Q: The target is a MaoC-like domain-containing protein from Pseudoalteromonas: MILENIVFEEIEIGLNVSVARTVKTSDVIGFAALTGDYNPVHLNEEYAKNTRFHGVVAHGMWTASHISALIGTQLPGPGSIYLSQELKFVAPVMIGDVITTKVTVIDKDFEHGFVTLDCQCTNQNKEEVVFGIATILAPKEKQFIEVIEPTVKVYDKIS

The starting nanobody is: QVQLVESGGGLVQAGGSLRLSCAASGAISDFFLMTWFRQAPGKEREFVAAVIPRIDRKTYLPSVKGRFTISRDNAKNTVYLQMSSLKPEDTAVYYCGGLRYTSDSPGRLTRYWGQGTQVTVSS

Backbone model:
């Protein structure tokens, strides 16, 4: 597929993009394997039942990582430099939840070429699970880049 | 522990004006961002305007720029949205939002929302 970026001059206040994803068991196992975050609250049903969450929860950073995906591929897309991120994790995310991630342009700094994005992840009940603010150095040159989506297989050990 | 309370909504004819108020129970100078969002029936919440108090920077959705003005009164801890030349498309529930770091949380960014105030613009 071809990614098209949005250069600083094209970015308007209020411009936004979003993505919705259903949380799958393979997402949680894959994120644990890639990052080394094997906290049993994410992987062990019996352990997790005895926590305040009463069951397995997705990693907060897995949920928030979709903010980075939107910034890097859509708004502003290729050529963006991710300068800073403030985040708060405000509710647990469970397998089967439908998480919508949305970023919205709320400010442009014309002197430095910075864009400020409001960042939000909500569940299927429209409740915020993550919110924050991102500061991005917007691309200066228009780009159309062909990309190949990587393929990953997730194997779970049977015990 | 800050609360935001909106007021000033109502029914108005197209071309008319309203001023929305967002009263904070704490100092608005402690917020690094104050915003207005709106939500029309069946639509997602939409950004309208923001002020960044530290640098006194104001931004607006293009469709409202020139018609809406965000302002603040630090002494009254209130943010305003002055709306003029109102159109039926401006009909929505308007929400005041704010972001700050709180000393009561473990050094955390905290988002506050008001309950919303209805604005209805009749043709």
């Amino acid at each position: 597929m071809i990614l098209e970026n949005i250069v600083f001059e094209e970015i308007e206040i209020g411009l936004n993009v979003s993505v919705a994803r259903t949380v799958k068991t393979s997402d949680v196992i894959g994120f644990a394997a890639l990052t080394g975050d094997y906290n049993p609250v994410h992987l062990n049903e019996e352990y997790a039942k005895n926590t305040r969450f009463h069951g397995v929860v997705a990693h907060g950073m897995w949920t928030a990582s979709h903010i980075s995906a939107l910034i890097g591929t859509q708004l502003p897309g290729p050529g963006s430099i991710y300068l800073s991120q403030e985040l708060k994790f405000v509710a647990p995310v469970m397998i089967g939840d439908v998480i919508t991630t949305k970023v919205t342009v709320i400010d442009k700094d014309f002197e430095h070429g910075f864009v400020t994005l409001d960042c939000q992840c909500t569940n299927q009940n429209k409740e915020e699970v993550v919110f924050g603010i991102a500061t991005i150095l917007a691309p200066k040159e228009k780009q159309f880049i062909e990309v190949i989506e990587p393929t990953v297989k997730v194997y779970d050990k049977i015990s | 522990q800050v609360q935001l309370v909106e007021s000033g909504g109502g029914l108005v004819q197209a071309g008319g004006s309203l001023r929305l108020s967002c009263a904070a129970s704490g100092a608005i100078s402690d917020f690094f961002l104050m915003t207005w969002f709106r939500q029309a029936p069946g639509k997602e919440r939409e950004f309208v305007a923001a002020v960044i108090p530290r640098i006194d920077r104001k931004t607006y959705l293009p469709s409202v720029k020139g018609r809406f003005t965000i302002s603040r009164d630090n002494a009254k801890n209130t943010v305003y949205l002055q709306m003029s030349s109102l159109k039926p498309e401006d009909t929505a529930v308007y929400y005041c939002g704010g972001l700050r770091y709180t000393s009561d949380s473990p050094g955390r960014l905290t988002r506050y929302w008001g309950q919303g105030t209805q604005v209805t613009v009749s043709s």

A: Every structure and every effect on binding here is a computational prediction, not a measurement.

Q: Numbering each chain sequentially, should I expect a boost from swapping the binder's leucine 33 to valine, alanine 50 to leucine and threonine 110 to valine?

A: No, expect a steep decline. In the parent sequence, Leu33 rests on the target's Ile106, Ala50 grazes that residue, and Thr110 hydrogen-bonds to the target's Lys88. The new design cannot be placed reliably on the target, and no single swap can be blamed. The parent sequence stays.

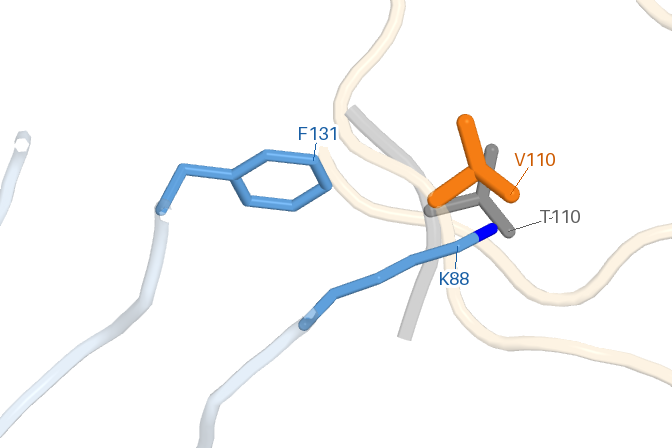
Threonine 110 to valine is overlaid on the parent's pose, with the old side chain gray, the new one orange, and the target's Lys88 and Phe131 blue. Here and below, any dashes link polar atoms that lie close in one sampled model; some don't hold up in repeat predictions, and the text doesn't count them.

Q: Can I order arginine 108 to glutamate without worrying about losing binding?

A: Yes, binding is predicted to improve. Arg108, in CDR3, has no stable partner, whereas Glu108 forms a salt bridge with the target's Lys88. Reversing the charge near that lysine probably outweighs the loss of packing between the binder's Phe32 and the target's Ile133. This becomes the parent sequence.

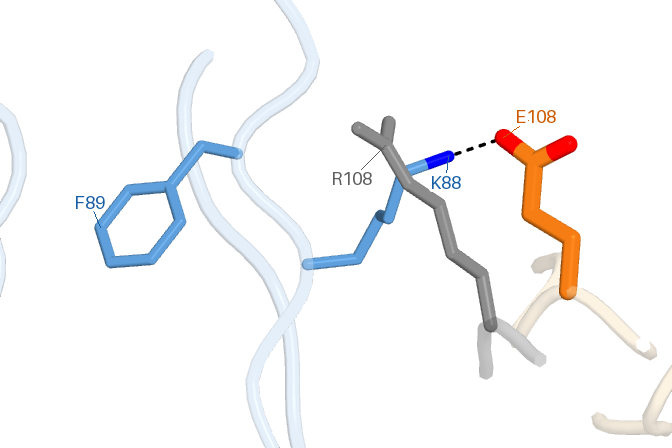
Arginine 108 to glutamate is shown with the target's Lys88 and Phe89.

Q: What is the net effect of changing threonine 110 to glutamine?

A: A net gain in predicted binding. In the current parent sequence, this CDR3 threonine only brushes the target's Phe131. Glutamine lightly touches the target's Lys88 as well, but such faint contacts do not really explain the gain. The swap is kept.

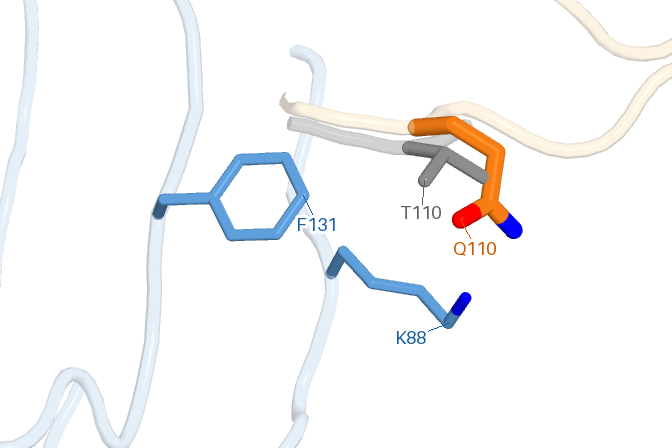
Threonine 110 to glutamine appears beside the target's Lys88 and Phe131.

Q: In the model, does leucine 99 to tyrosine with tyrosine 101 to lysine tighten or loosen the complex?

A: It tightens the modelled complex. In CDR3, Tyr99 keeps leucine's packing against the target's Phe131 and Ile133 and adds a hydrogen bond to its Asp118. Lys101 makes a salt bridge with the target's Glu86, replacing tyrosine's hydrogen bond and packing there. The binder's Arg57 and Leu109 also settle against the target's Asp109 and Leu87, respectively. Both swaps seem suited to the acidic residues around this hydrophobic patch, though their effects cannot be separated. Both carry forward.

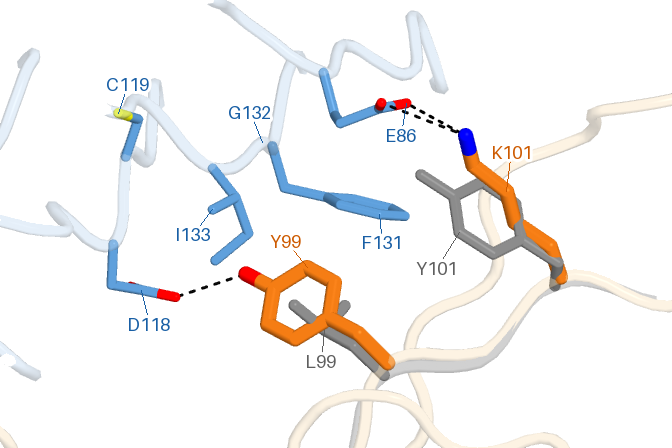
Leucine 99 to tyrosine and tyrosine 101 to lysine are shown with the target's Glu86, Asp118, Phe131 and Ile133.

Q: What would you anticipate from alanine 50 to proline, threonine 59 to glutamate and leucine 109 to lysine?

A: A large decline in predicted binding, with no trustworthy arrangement of the complex. In the parent's CDR2, Ala50 skims the target's Ile106, while Thr59 lies against its Ile13, Ile106 and Asp107 and hydrogen-bonds to the Ile106 backbone. In CDR3, Leu109 covers the target's Glu86, Leu87 and Phe131. Proline may distort the binder's strand, glutamate may repel Asp107, and lysine may pack poorly. None is kept.

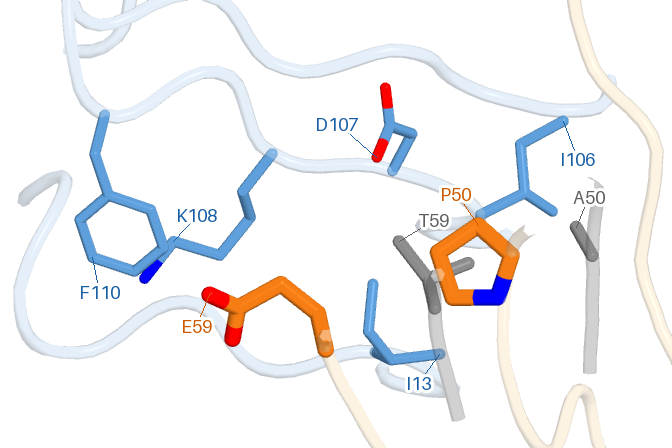
Threonine 59 to glutamate and alanine 50 to proline are drawn with the target's Ile13, Ile106 and Asp107.

Q: Should I expect isoleucine 52 to arginine to boost binding?

A: No, expect a decline. Ile52, in CDR2, leans on the target's Asp107. Arginine trades that packing for a salt bridge with Asp107 and a hydrogen bond to the target's Thr116. These look favorable, so the contacts do not account for the result. The parent sequence is unchanged.

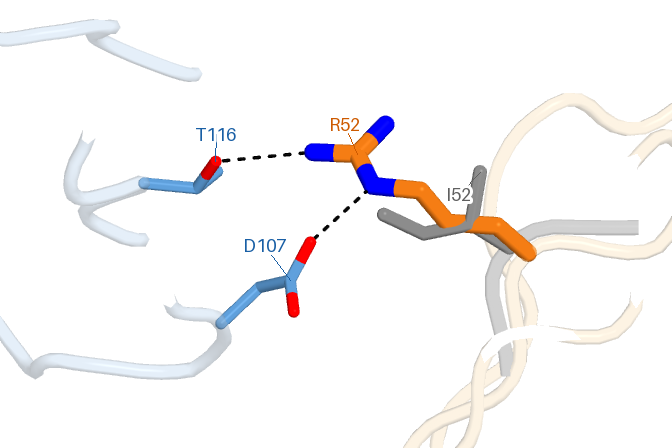
Isoleucine 52 to arginine is shown beside the target's Asp107 and Thr116.

Q: Can I order tyrosine 99 to serine with arginine 111 to isoleucine without risking binding?

A: No, predicted binding drops sharply, and the binder finds no dependable position. Serine is probably too short to reproduce Tyr99's hydrogen bond to the target's Asp118 or its packing on Phe131 and Ile133. Arg111, also in CDR3, lies on Phe131 and makes salt bridges with the target's Asp118 and Glu128, which uncharged isoleucine cannot form. Either loss could matter, and both swaps are dropped.

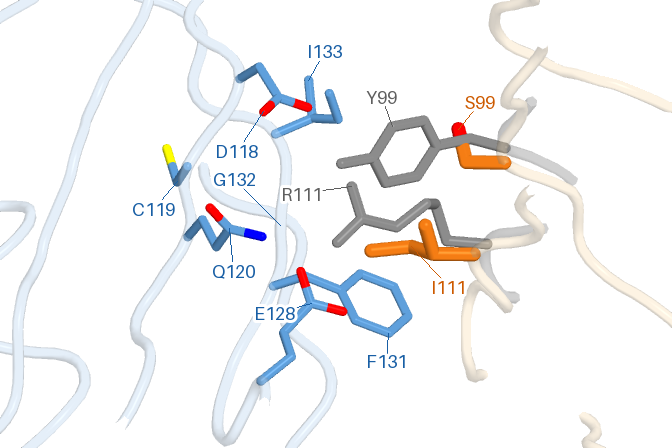
Arginine 111 to isoleucine and tyrosine 99 to serine are overlaid on the parent's pose near the target's Asp118, Glu128, Phe131 and Ile133.

Q: What is the net effect of leucine 33 to methionine with tyrosine 99 to phenylalanine?

A: Essentially none is predicted. Met33, in CDR1, sits against the target's Ile106 as leucine does. Phe99 loses the hydrogen bond to the target's Asp118 but packs against it, along with Phe131 and Ile133. This suggests the hydroxyl is dispensable, although the swaps could be offsetting each other. The parent sequence stays.

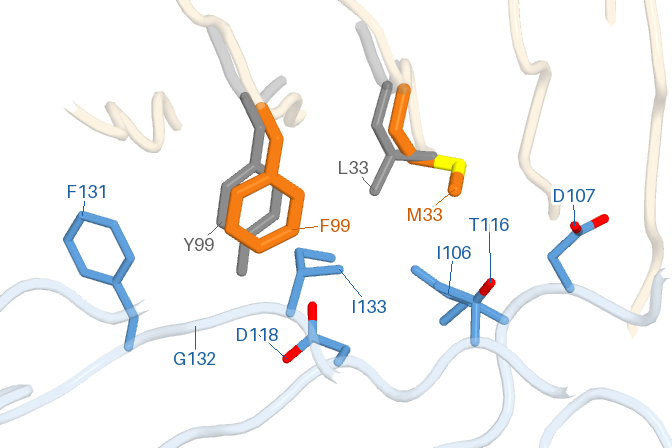
Tyrosine 99 to phenylalanine and leucine 33 to methionine appear with the target's Ile106, Asp118, Phe131 and Ile133.

Q: Does leucine 33 to asparagine tighten or loosen the modelled complex?

A: It loosens it greatly, leaving the model unsure where the binder sits. Asparagine is close to leucine in size but polar, so it is probably a poor partner for the target's Ile106, which offers its amide no side-chain hydrogen bond. The binder keeps Leu33.

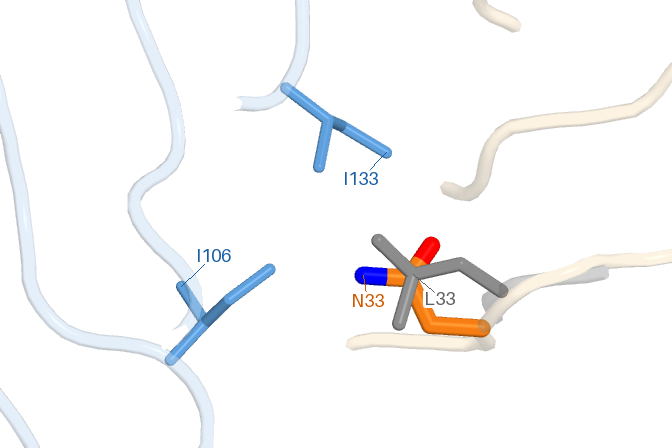
Leucine 33 to asparagine is shown with the target's Ile106 and Ile133.

Q: What outcome would you anticipate for lysine 101 to arginine with leucine 109 to proline?

A: A large predicted decline, with no reliable placement. Arginine could in principle preserve Lys101's salt bridge to the target's Glu86. Proline is the likelier culprit, since it restricts the CDR3 backbone and removes the leucine lying on the target's Glu86, Leu87 and Phe131, but this design does not isolate it. Neither swap is kept.

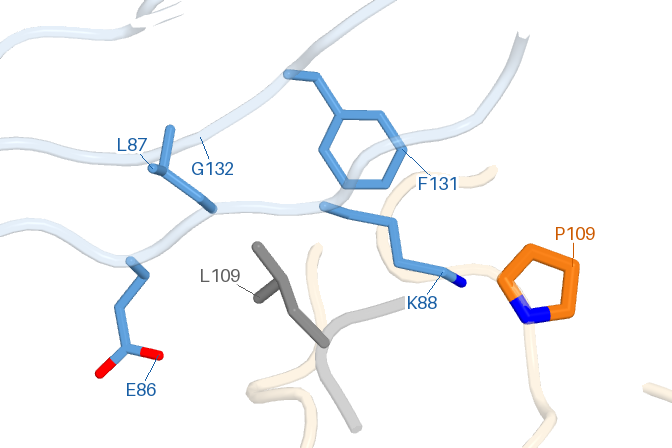
Leucine 109 to proline is overlaid on the parent's pose beside the target's Glu86, Leu87 and Phe131.

Q: Should I expect a boost from leucine 33 to isoleucine, isoleucine 52 to arginine and threonine 102 to serine?

A: Yes, a boost is predicted. Ile33 maintains the hydrophobic contact with the target's Ile106. Arg52 again forms a salt bridge to the target's Asp107 and a hydrogen bond to its Thr116, this time also preserving the packing on Asp107. Binder position 102 has no lasting target contact before or after. Elsewhere, the binder's Arg57 gains a salt bridge with the target's Asp109, and Tyr99 now rests on the target's Gly132 and hydrogen-bonds to its backbone.

Since Arg52 alone lowers predicted binding, the gain appears to depend on one or both accompanying swaps. All three enter the parent sequence.

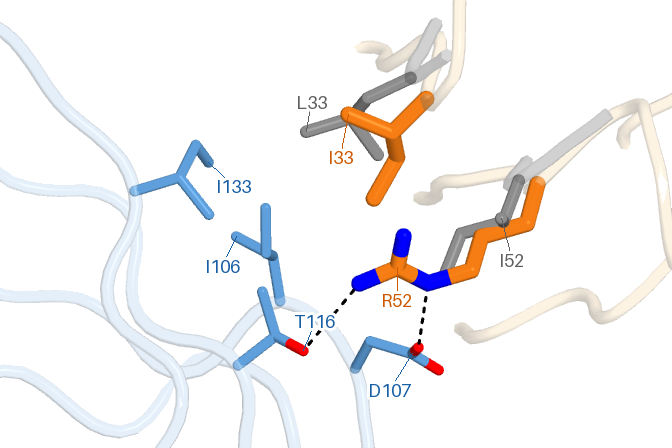
Isoleucine 52 to arginine and leucine 33 to isoleucine are drawn with the target's Ile106, Asp107, Thr116 and Ile133.

Q: Can I order threonine 59 to asparagine without worrying about losing binding?

A: Yes, predicted binding holds about steady. Both residues fit against the target's Ile13 and Asp107, and the hydrogen bond moves from the target's Ile106 backbone to Asp107. That looks like an even trade between small polar side chains. The parent sequence retains Thr59.

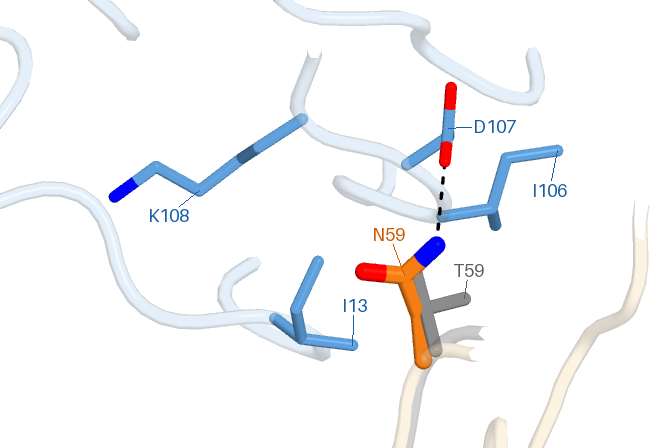
Threonine 59 to asparagine appears with the target's Ile13, Ile106 and Asp107.

Q: What is the net effect of phenylalanine 32 to glutamine, arginine 52 to glutamine and arginine 111 to serine?

A: A heavy net loss in predicted binding, with no convincing docked position. Phe32, in CDR1, only grazes the target's Ile133 in the parent sequence. Arg52 and Arg111, however, form salt bridges with the target's Asp107 and Glu128, respectively. Removing positive charge opposite this acidic surface plausibly hurts, though each swap's share is unknown. All are discarded.

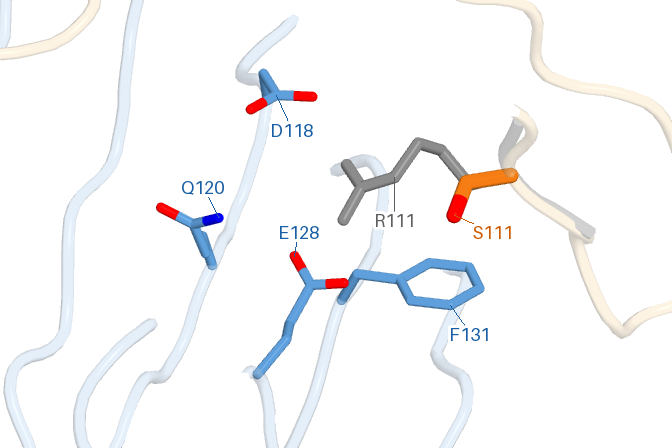
Arginine 111 to serine is overlaid on the parent's pose near the target's Asp118, Gln120, Glu128 and Phe131.

Q: In the model, does arginine 111 to asparagine tighten or loosen the complex?

A: It loosens the modelled complex greatly. Asn111 still lies against the target's Phe131, but the salt bridge to its Glu128 is gone. As this is the only swap, it suggests that arginine's charge and reach matter here and that packing alone is insufficient. Arg111 stays.

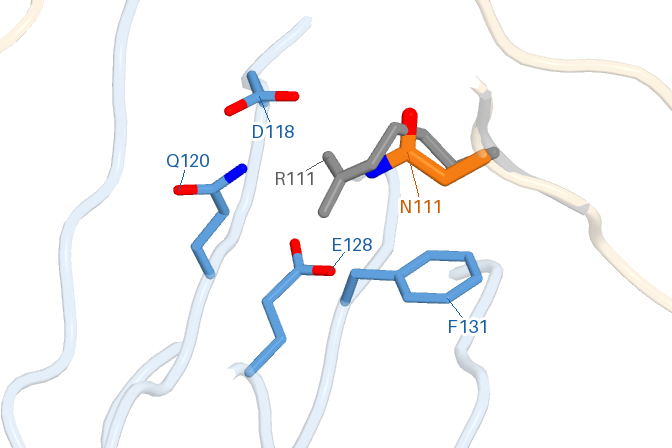
Arginine 111 to asparagine is shown with the target's Asp118, Gln120, Glu128 and Phe131.

Q: What would you anticipate from arginine 52 to leucine, tyrosine 99 to alanine and arginine 111 to serine?

A: A severe decline in predicted binding, with the binder's position unresolved. Leucine cannot make Arg52's polar links to the target's Asp107 and Thr116. Alanine lacks the ring that spans the target's Phe131, Gly132 and Ile133, and serine cannot form a salt bridge with its Glu128. Losing Arg111 might be enough, judging by the asparagine design, so this says little about the other swaps. The parent sequence stands.

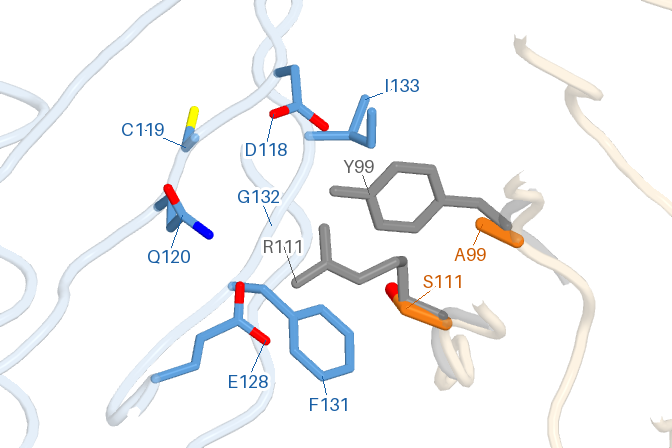
Tyrosine 99 to alanine and arginine 111 to serine are overlaid on the parent's pose with the target's Asp118, Glu128, Phe131 and Ile133.

Q: Should I expect tyrosine 99 to proline, lysine 101 to serine and leucine 109 to phenylalanine to boost binding?

A: No, expect a large decline. Of tyrosine's target partners, Pro99 keeps only Ile133. Ser101 loses hold of the target's Glu86. Phe109 gains packing on the target's Lys88 and leaves its Gly132, while the binder's Glu108 loses its salt bridge to that lysine. The binder's Ile33 newly meets the target's Asp107, and Arg111 hydrogen-bonds to the target's Cys119 backbone, but these apparently cannot offset the losses across CDR3. None of the swaps is kept.

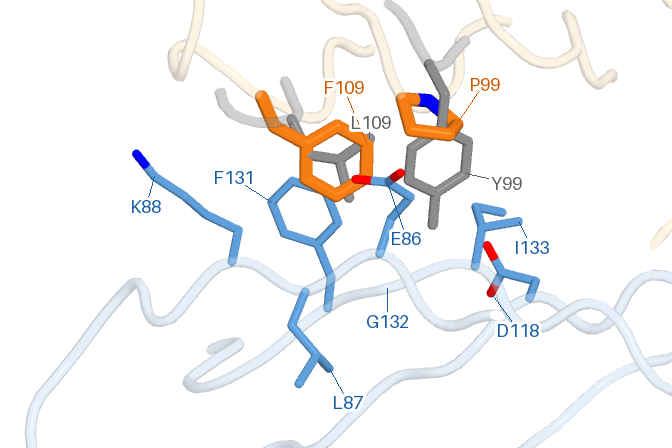
Leucine 109 to phenylalanine and tyrosine 99 to proline appear with the target's Glu86, Lys88, Asp118, Phe131 and Ile133.

Q: Which design comes out best overall?

A: The one carrying Ile33, Arg52, Tyr99, Lys101, Ser102, Glu108 and Gln110. It is predicted to bind far better than the starting nanobody, with a confidently modelled interface.

Its sequence is: QVQLVESGGGLVQAGGSLRLSCAASGAISDFFIMTWFRQAPGKEREFVAAVRPRIDRKTYLPSVKGRFTISRDNAKNTVYLQMSSLKPEDTAVYYCGGYRKSSDSPGELQRYWGQGTQVTVSS

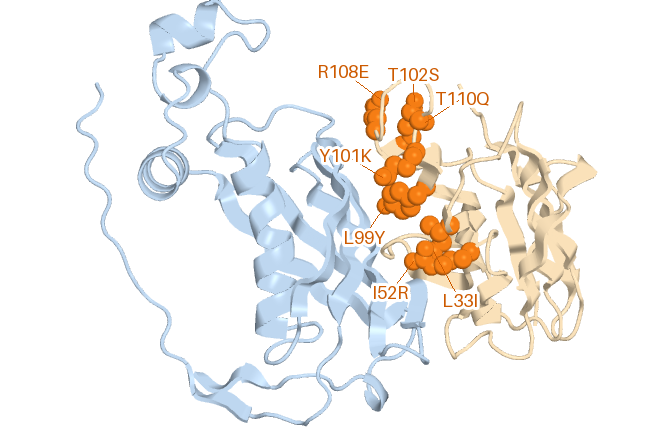
The whole final complex shows the target in pale blue and the binder in pale orange, with side chains that differ from the start as orange spheres.

Q: What does this target want from a binder?

A: The predictions favor hydrophobic cover for the target's exposed strands, surrounded by complementary charges. Binder position 33 suits a nonpolar side chain such as isoleucine, leucine or methionine against the target's Ile106, which the framework's Phe47 also covers. An aromatic ring at 99 suits the target's Phe131 and Ile133, with the binder's Leu109 packing alongside. Position 59 accepts a small hydrogen-bonding residue, threonine or asparagine.

Among the charges, the clearest case is the binder's Arg111 opposite the target's Glu128. The favored design also pairs its Lys101 with the target's Glu86, its Glu108 with the target's Lys88, and its Arg57 with the target's Asp107 and Asp109. The binder's Arg52 is favored only in combination with other swaps, and Gln110 helps for unclear reasons.

The predictions argue against asparagine at 33 and against giving up arginine at 111. Less certainly, because those swaps come in groups, they also disfavor small residues at 99, glutamate at 59, lysine at 109, and proline at 50, 99 or 109.